Side-chain swaps in a minibinder for an archaeal universal stress protein

The starting design was a 63-residue minibinder that lay with its fourth strand paired to a strand of its target, an archaeal protein of the universal stress protein family, or possibly one domain of it. All structures and outcomes here were computed predictions, untested by experiment.

Target: MTTSHKILVPFELPDADPVPPVIAELLDSIEVVVLGHYGLPEQTPPSTARDQFETGARAELETLARPFEDTTVSTTRLVFGRARDKTIDRVAVEEGCDVILTPGRVGAVERLFVPLRGEANFDRILSFVGELLTTNDASVTLFHADVESDRRPGEELLADATDRLVEAGVDADRIGRELAEGADASQSIVDIGAAYDLMILGETEPSLRDRILGAVPAQVTSDTDDPAFVVREPRRRGVVSQAICATTDLEEHR

Starting binder: MKISKYESERYIVYYFINDDGDPVAVAYNIIDGTDSTFYFDTEEEARRYIKDIPNLRKVLELV

Folding the sequences together gives this model.
């Protein structure tokens, strides 16, 4: 209970692809925030968006959220704006999400790929992976691309990560380790990860996060693009979240 | 942070500048019980949005 995760599931409206059923099942016991982002055309006033698009956008978002309503704690946010990636980050901060799901297609979750780098997000990534592995029989490959600037040997990093998963109750024979040397870490992660069902990676640098999130279309356009979980440090909720919570308390019946 | 509350027979609207400096409106629809969030590029765009909601009047300002 001391480490809990909250996952942002973003959709670009209209005409978003639903989350793969096996991914929704994987999240069955984890708190989810469903985000519908409706991108405003450059010349469209916000009042026009409300009058013309909001009803349809809300109906679509409610359909996309349905897999999470029966089995997970969920919050649904409908947001209008022009900057998709900025909006995803804003909502993740506002809702206290430490994981973001990227869109993708997958029929089964059997092989997880977990690239690990130095010290950033290490503990949070492994906590999340351990949680994901408690409800299934999937295997996980822990990966590190060893570069000369790393502060400690990759073997020690991967051994520490293995020990943490075993401590969390994951059988050691479900845990593989792979070390690469002298490679472009980011390209290796993308290339190797394509052979797996699901990638879990840290937001270690904005450029890597942007390459994963920015290279994946707002809607799924490739059968070879697997979904990924991007694990990040949650930021302290800002005053915007406080204002929204106060408003919700005053206006909701719950 | 300054939060402005506006009301009409259809909407309650909260307007504020978030921690990143973005103008934000949360519009609660009283008739159907739904809400949505609008992130604006400028305060001018936000003012127009609020002005375009019929009969909306400012009822409260929190500091």

The backbones of binder Thr37 and Tyr39 hydrogen-bonded to the target strand spanning Leu78 to Phe80. The binder's helix rested against target Pro46 and Ser47, while its acidic residues formed salt bridges with target Arg82, Lys86 and Arg90. This design was the first baseline, the best so far against which a step was judged.

Step 1 combined p.Tyr11His, p.Tyr39Leu, p.Phe40Leu and p.Ile53Val. Binder Tyr39 had touched target Val79, Arg90 and Glu94, Phe40 had rested on target Pro46, and the other two had grazed target Arg50. With these swaps applied, predicted binding went down sharply. No reliable pose emerged, so lost aromatic packing was only a possible cause.

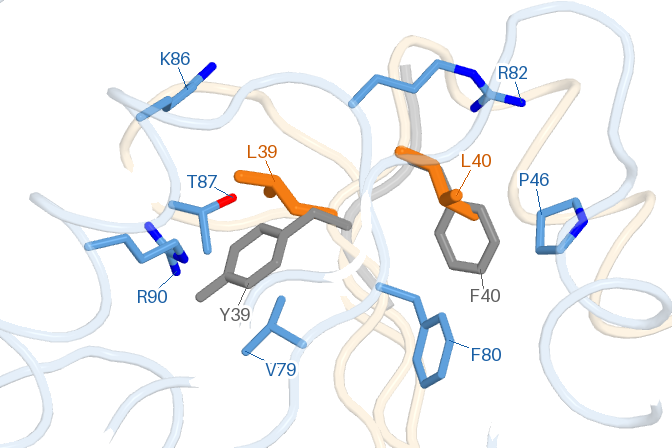
Swaps p.Tyr39Leu and p.Phe40Leu near target Pro46, Val79 and Arg90, with old side chains gray, new ones orange and target residues blue. Throughout, dashed lines are the polar contacts of just the one model drawn; the discussion ignores those that don't recur across predictions.

Step 2 made p.Tyr49Phe, p.Ile53Thr and p.Val59Ile. Binder Tyr49, in the helix, had lain against target Pro46 and Ser47, loop residue Ile53 had grazed target Arg50, and Val59 had made no lasting contact. Predicted affinity rose greatly, and this became the baseline. Phe49 and Thr53 both packed against target Arg50, and Thr53 hydrogen-bonded to it. An arginine offers both a nonpolar stem and a hydrogen-bonding tip, which probably suited this pair, although neither swap was tested alone.

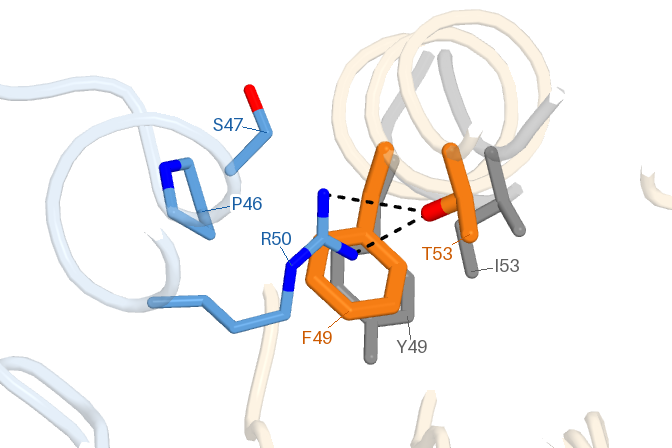
Swaps p.Tyr49Phe and p.Ile53Thr beside target Pro46, Ser47 and Arg50.

Step 3 tried p.Val26Met in the third strand, where valine had scarcely reached target Ile244. Adding it was expected to make binding weaker. Methionine packed against Ile244, but binder Tyr14 lost its contact with target Glu251, suggesting that the longer side chain gained one contact at the cost of another.

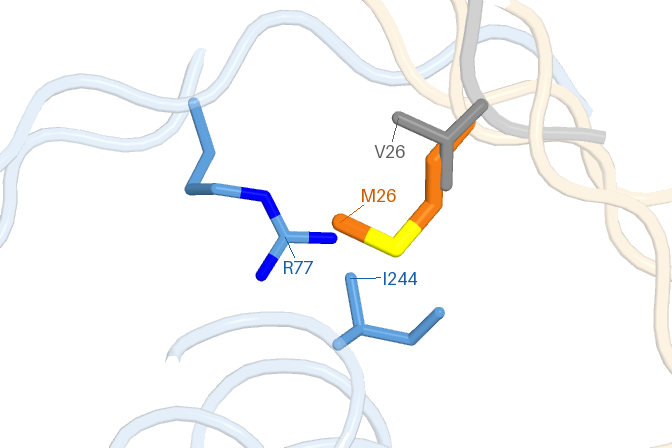
Swap p.Val26Met near target Arg77 and Ile244.

Step 4 placed p.Asp20Tyr in a loop that had brushed target Lys86 and Arg90. With this swap, predicted binding went up, and it was kept. Tyr20 lay against target Arg90, plausibly because an aromatic ring pairs well with arginine's flat, charged group.

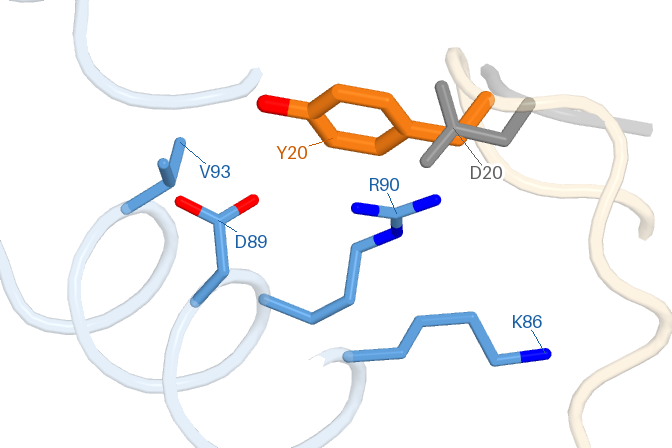
Swap p.Asp20Tyr near target Lys86 and Arg90.

Step 5 paired p.Tyr20Asp with p.Thr34Asp, replacing residues that had leaned on target Arg90 and Arg58, respectively. Modelled affinity dropped steeply, and the binder could not be placed reliably. Undoing step 4 probably explained part of the loss, and its size suggested that Asp34 also hurt, despite the nearby positive charge.

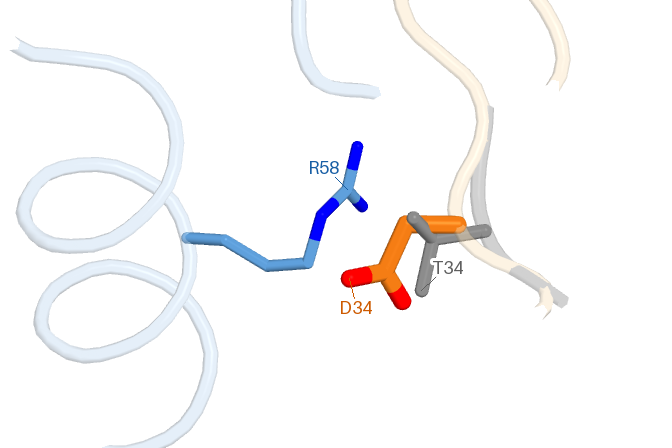
Swap p.Thr34Asp beside target Arg58, laid onto the earlier design's pose.

Step 6 combined p.Ile12Asn, p.Asp22Trp, p.Thr34Tyr and p.Thr37Ile. Binder Ile12 had touched target Glu251, Asp22 had paired with target Lys86 and Arg90, Thr34 had met target Arg58, and Thr37 had hydrogen-bonded to target Arg77. Adding these was expected to make binding much weaker. The pose shifted, and although the strand pairing survived, the salt bridges from position 22 and the bond to Arg77 disappeared. New packing by Trp22 and Ile37 apparently could not replace those polar contacts.

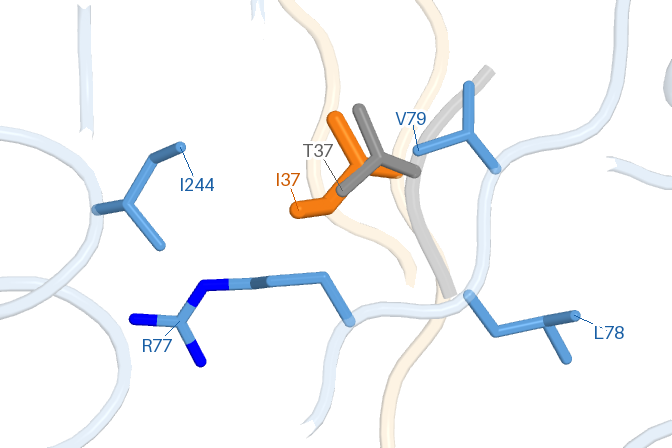
Swap p.Thr37Ile among target Arg77, Leu78, Val79 and Ile244.

Step 7 made p.Tyr28Glu and p.Asp52Leu. Binder Tyr28 had hydrogen-bonded to target Thr248, while Asp52, in the helix, had only skimmed target Ser47 and Arg50. With both applied, computed binding went down heavily. There was no dependable pose to show which swap mattered.

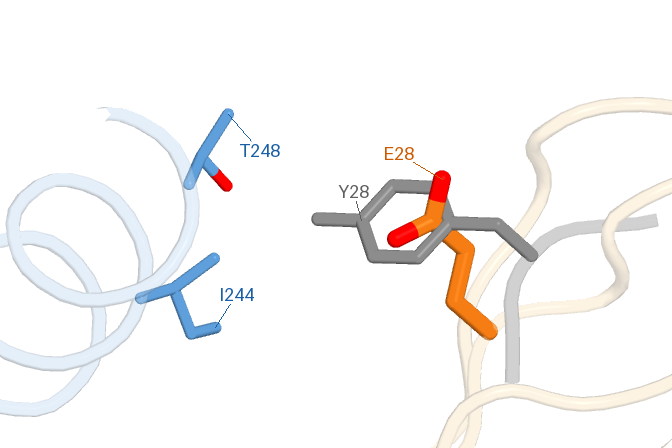
Swap p.Tyr28Glu near target Ile244 and Thr248.

Step 8 introduced p.Ala27Asn in the third strand and p.Val63Asn at the chain's end, neither position having held a steady contact. Predicted affinity rose, and both entered the baseline. Asn27 hydrogen-bonded to target Arg50 and Glu54, as befits an amide that can both accept and donate. It was the likelier contributor, since Asn63 still had no stable partner on the target.

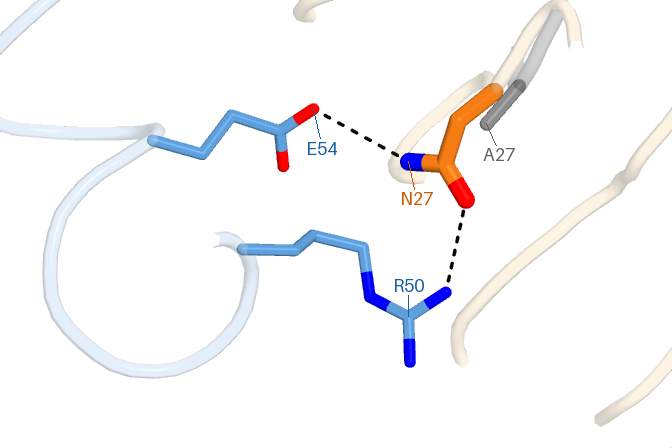
Swap p.Ala27Asn beside target Arg50 and Glu54.

Step 9 combined p.Asn27Ala, p.Ile30Lys, p.Asp32Leu and p.Asp35Pro. Binder Asn27 had held the bonds just described, Ile30 had lacked steady contacts, Asp32 had hydrogen-bonded to target Thr55, and Asp35 had formed a salt bridge with target Arg58. Adding the set was expected to make binding tighter, and it was carried forward. Leu32 packed from its loop against target Glu54 and Thr55, Pro35 kept a backbone bond to target Arg58, and binder Thr34 gained a hydrogen bond to that arginine. A closer fit along this target helix may have outweighed losing the salt bridge and the Asn27 bonds.

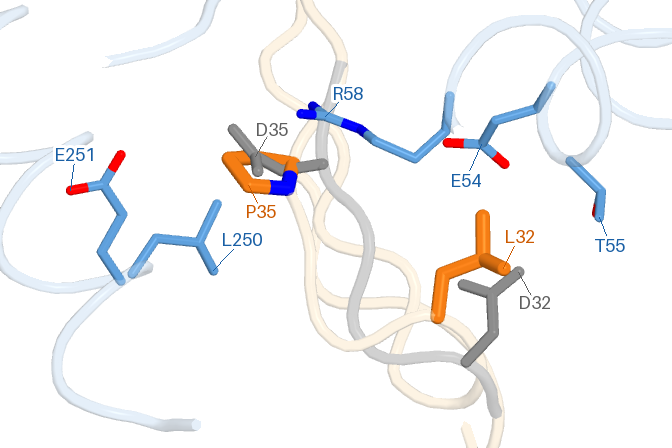
Swaps p.Asp35Pro and p.Asp32Leu near target Glu54, Thr55 and Arg58.

Step 10 tried p.Ile3Phe in the first strand, where isoleucine no longer touched the target consistently. With it applied, predicted binding stayed about flat, and the baseline stood. The ring found no steady contact either, which probably explained the indifference.

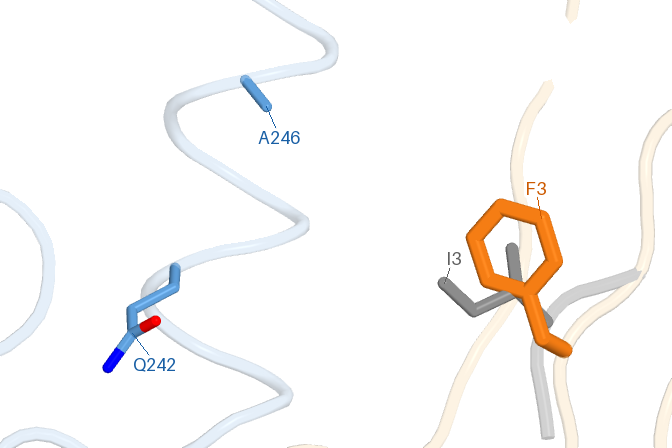
Swap p.Ile3Phe with target Gln242 and Ala246.

Step 11 made p.Tyr11Glu, p.Pro35Lys, p.Thr37Met and p.Phe49His. Binder Tyr11 and Phe49 had both pressed on target Arg50, while Pro35 and Thr37 had bonded to target Arg58 and Arg77, respectively. Computed affinity fell far below the baseline. No trustworthy pose remained, perhaps because the strand and the packing around Arg50 were disturbed together.

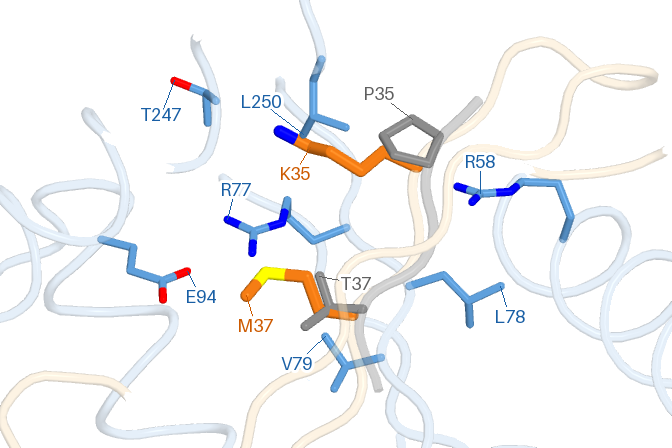
Swaps p.Thr37Met and p.Pro35Lys near target Arg58, Arg77 and Val79.

Step 12 restored starting residues through p.Tyr20Asp, p.Phe49Tyr and p.Thr53Ile. Binder Tyr20 had covered target Arg90, and the other two had engaged target Arg50. These reversals were expected to make binding much weaker. Asp20 found a salt bridge with target Arg235, but the ring on Arg90 and the hydrogen bond from position 53 were gone. Tyr49 touched the same residues as Phe49, so the contacts pointed more toward positions 20 and 53.

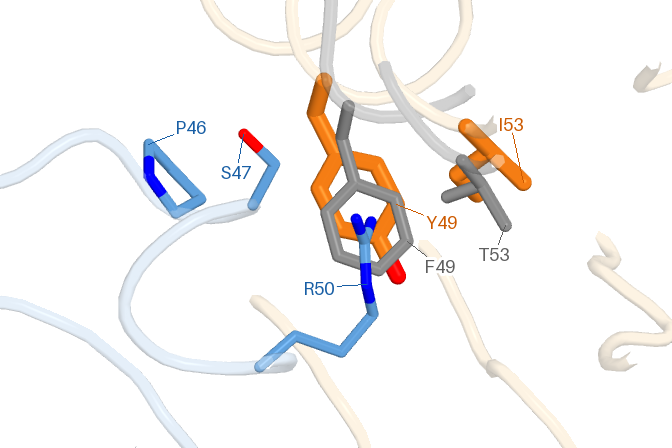
Swaps p.Phe49Tyr and p.Thr53Ile beside target Pro46, Ser47 and Arg50.

Step 13 paired p.Asn29His with p.Thr37Phe, replacing strand residues that had hydrogen-bonded to target Glu54 and Arg77, respectively. With both applied, predicted binding went down sharply. Phe37 packed against target Arg77, Val79 and Ile244, but both hydrogen bonds vanished and binder Leu32 lost its hold on the target helix. Small polar side chains seemed to fit here better than rings.

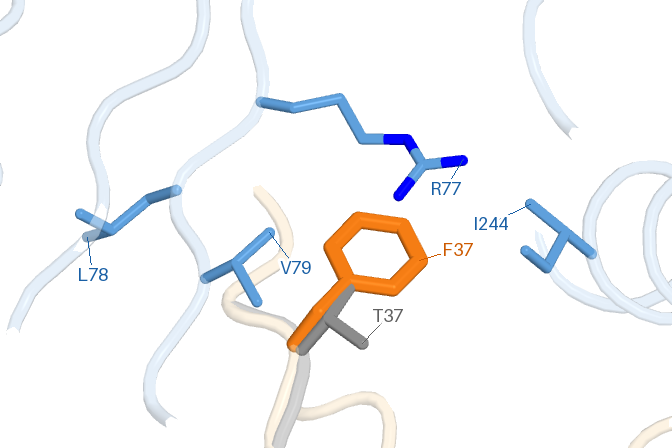
Swap p.Thr37Phe among target Arg77, Leu78, Val79 and Ile244.

Step 14 made p.Phe49Trp and p.Asn63Tyr. Binder Phe49 had sat against target Pro46, Ser47 and Arg50, whereas Asn63 had no regular contact. Modelled affinity was far lower. Trp49 only brushed target Thr44 and Arg50, and binder Tyr11 and Phe38 lost their packing against Arg50. Since Tyr63 remained unengaged, the likelier explanation was that tryptophan was too large for the site.

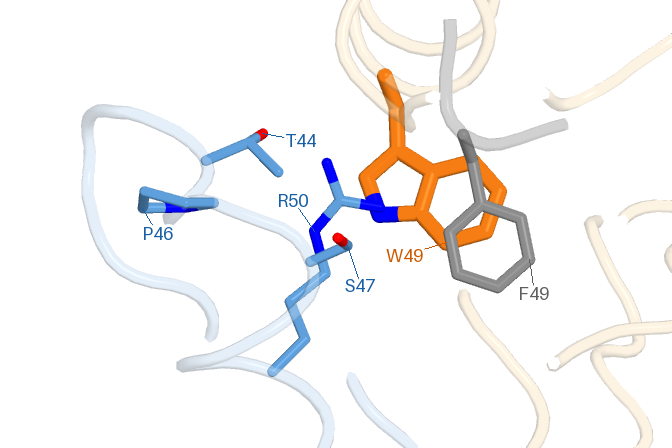
Swap p.Phe49Trp near target Thr44, Pro46, Ser47 and Arg50.

Step 15 combined p.Leu32Ile, p.Phe38Arg and p.Phe40Asp. Binder Leu32 had touched target Glu54 and Thr55, Phe38 had met target Arg50 and Phe80, and Phe40 had covered target Pro46. Adding these was expected to make binding far weaker. The pose was uncertain, but charges plausibly suited these packing sites poorly, especially a new arginine beside target Arg50.

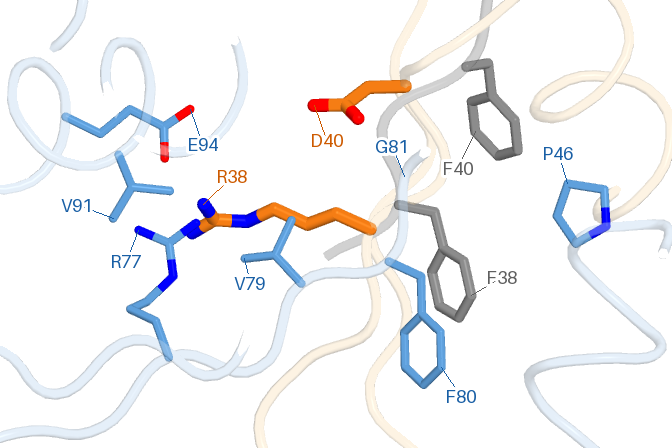
Swaps p.Phe38Arg and p.Phe40Asp with target Pro46, Val79 and Phe80, laid onto the earlier design's pose.

Step 16 tried p.Ser36Tyr and p.Phe40Met in the fourth strand. Binder Ser36 had hydrogen-bonded to target Glu54 and touched target Leu78 and Phe80, while Phe40 had rested on target Pro46. With both applied, predicted binding went down greatly. The new residues kept those contacts, and Tyr36 also reached target Arg50, but binder Pro35 lost its backbone bond to target Arg58. The bulkier tyrosine may have displaced its neighbour, though methionine could also have contributed.

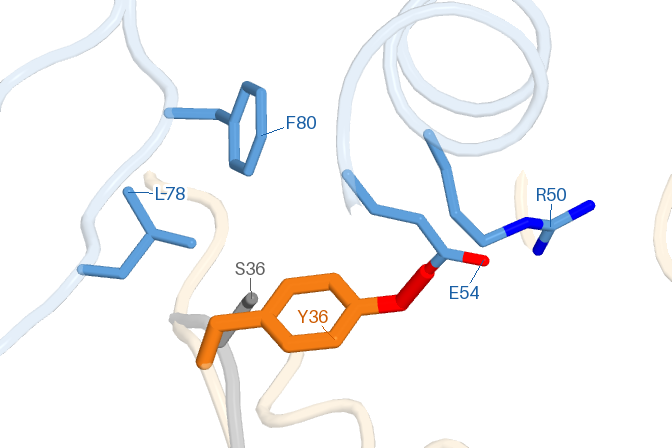
Swap p.Ser36Tyr among target Arg50, Glu54, Leu78 and Phe80.

The best design was the baseline from step 9, which had a confidently modelled interface and was predicted to bind far better than the start. It carried p.Asp20Tyr, p.Ile30Lys, p.Asp32Leu, p.Asp35Pro, p.Tyr49Phe, p.Ile53Thr, p.Val59Ile and p.Val63Asn.

Final binder: MKISKYESERYIVYYFINDYGDPVAVAYNKILGTPSTFYFDTEEEARRFIKDTPNLRKILELN

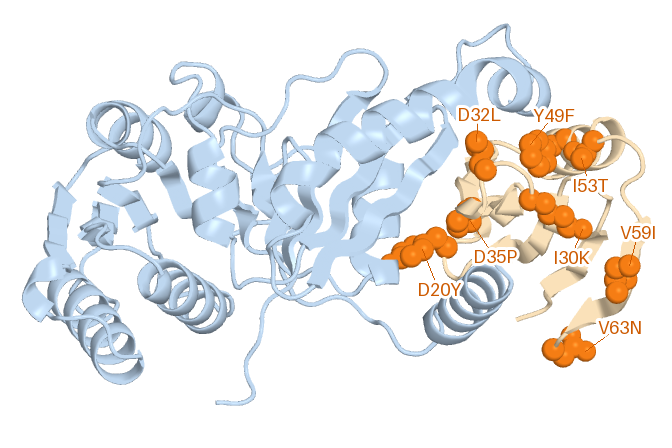
The whole final complex, with the target pale blue, the binder pale orange and side chains that differ from the start as orange spheres.

The predictions favored a binder strand paired with target Leu78 to Phe80, bearing small polar residues at binder positions 36 and 37 and aromatic ones at 38 to 40. Around it, they favored binder Tyr11, Phe49 and Thr53 against target Arg50, a ring at position 20 against target Arg90, and binder Asn29, Leu32, Thr34 and Pro35 along the target helix from Glu54 to Arg58. Acidic side chains at binder positions 22, 41 and 45 complemented target Arg82, Lys86 and Arg90.

The predictions disfavored methionine at binder position 26, and designs with extra bulk at 36, 37 or 49 or charges at 34, 38 or 40, though those swaps always came in combination. A larger side chain that added contacts was often a poor trade when existing hydrogen bonds or neighbouring packing were lost.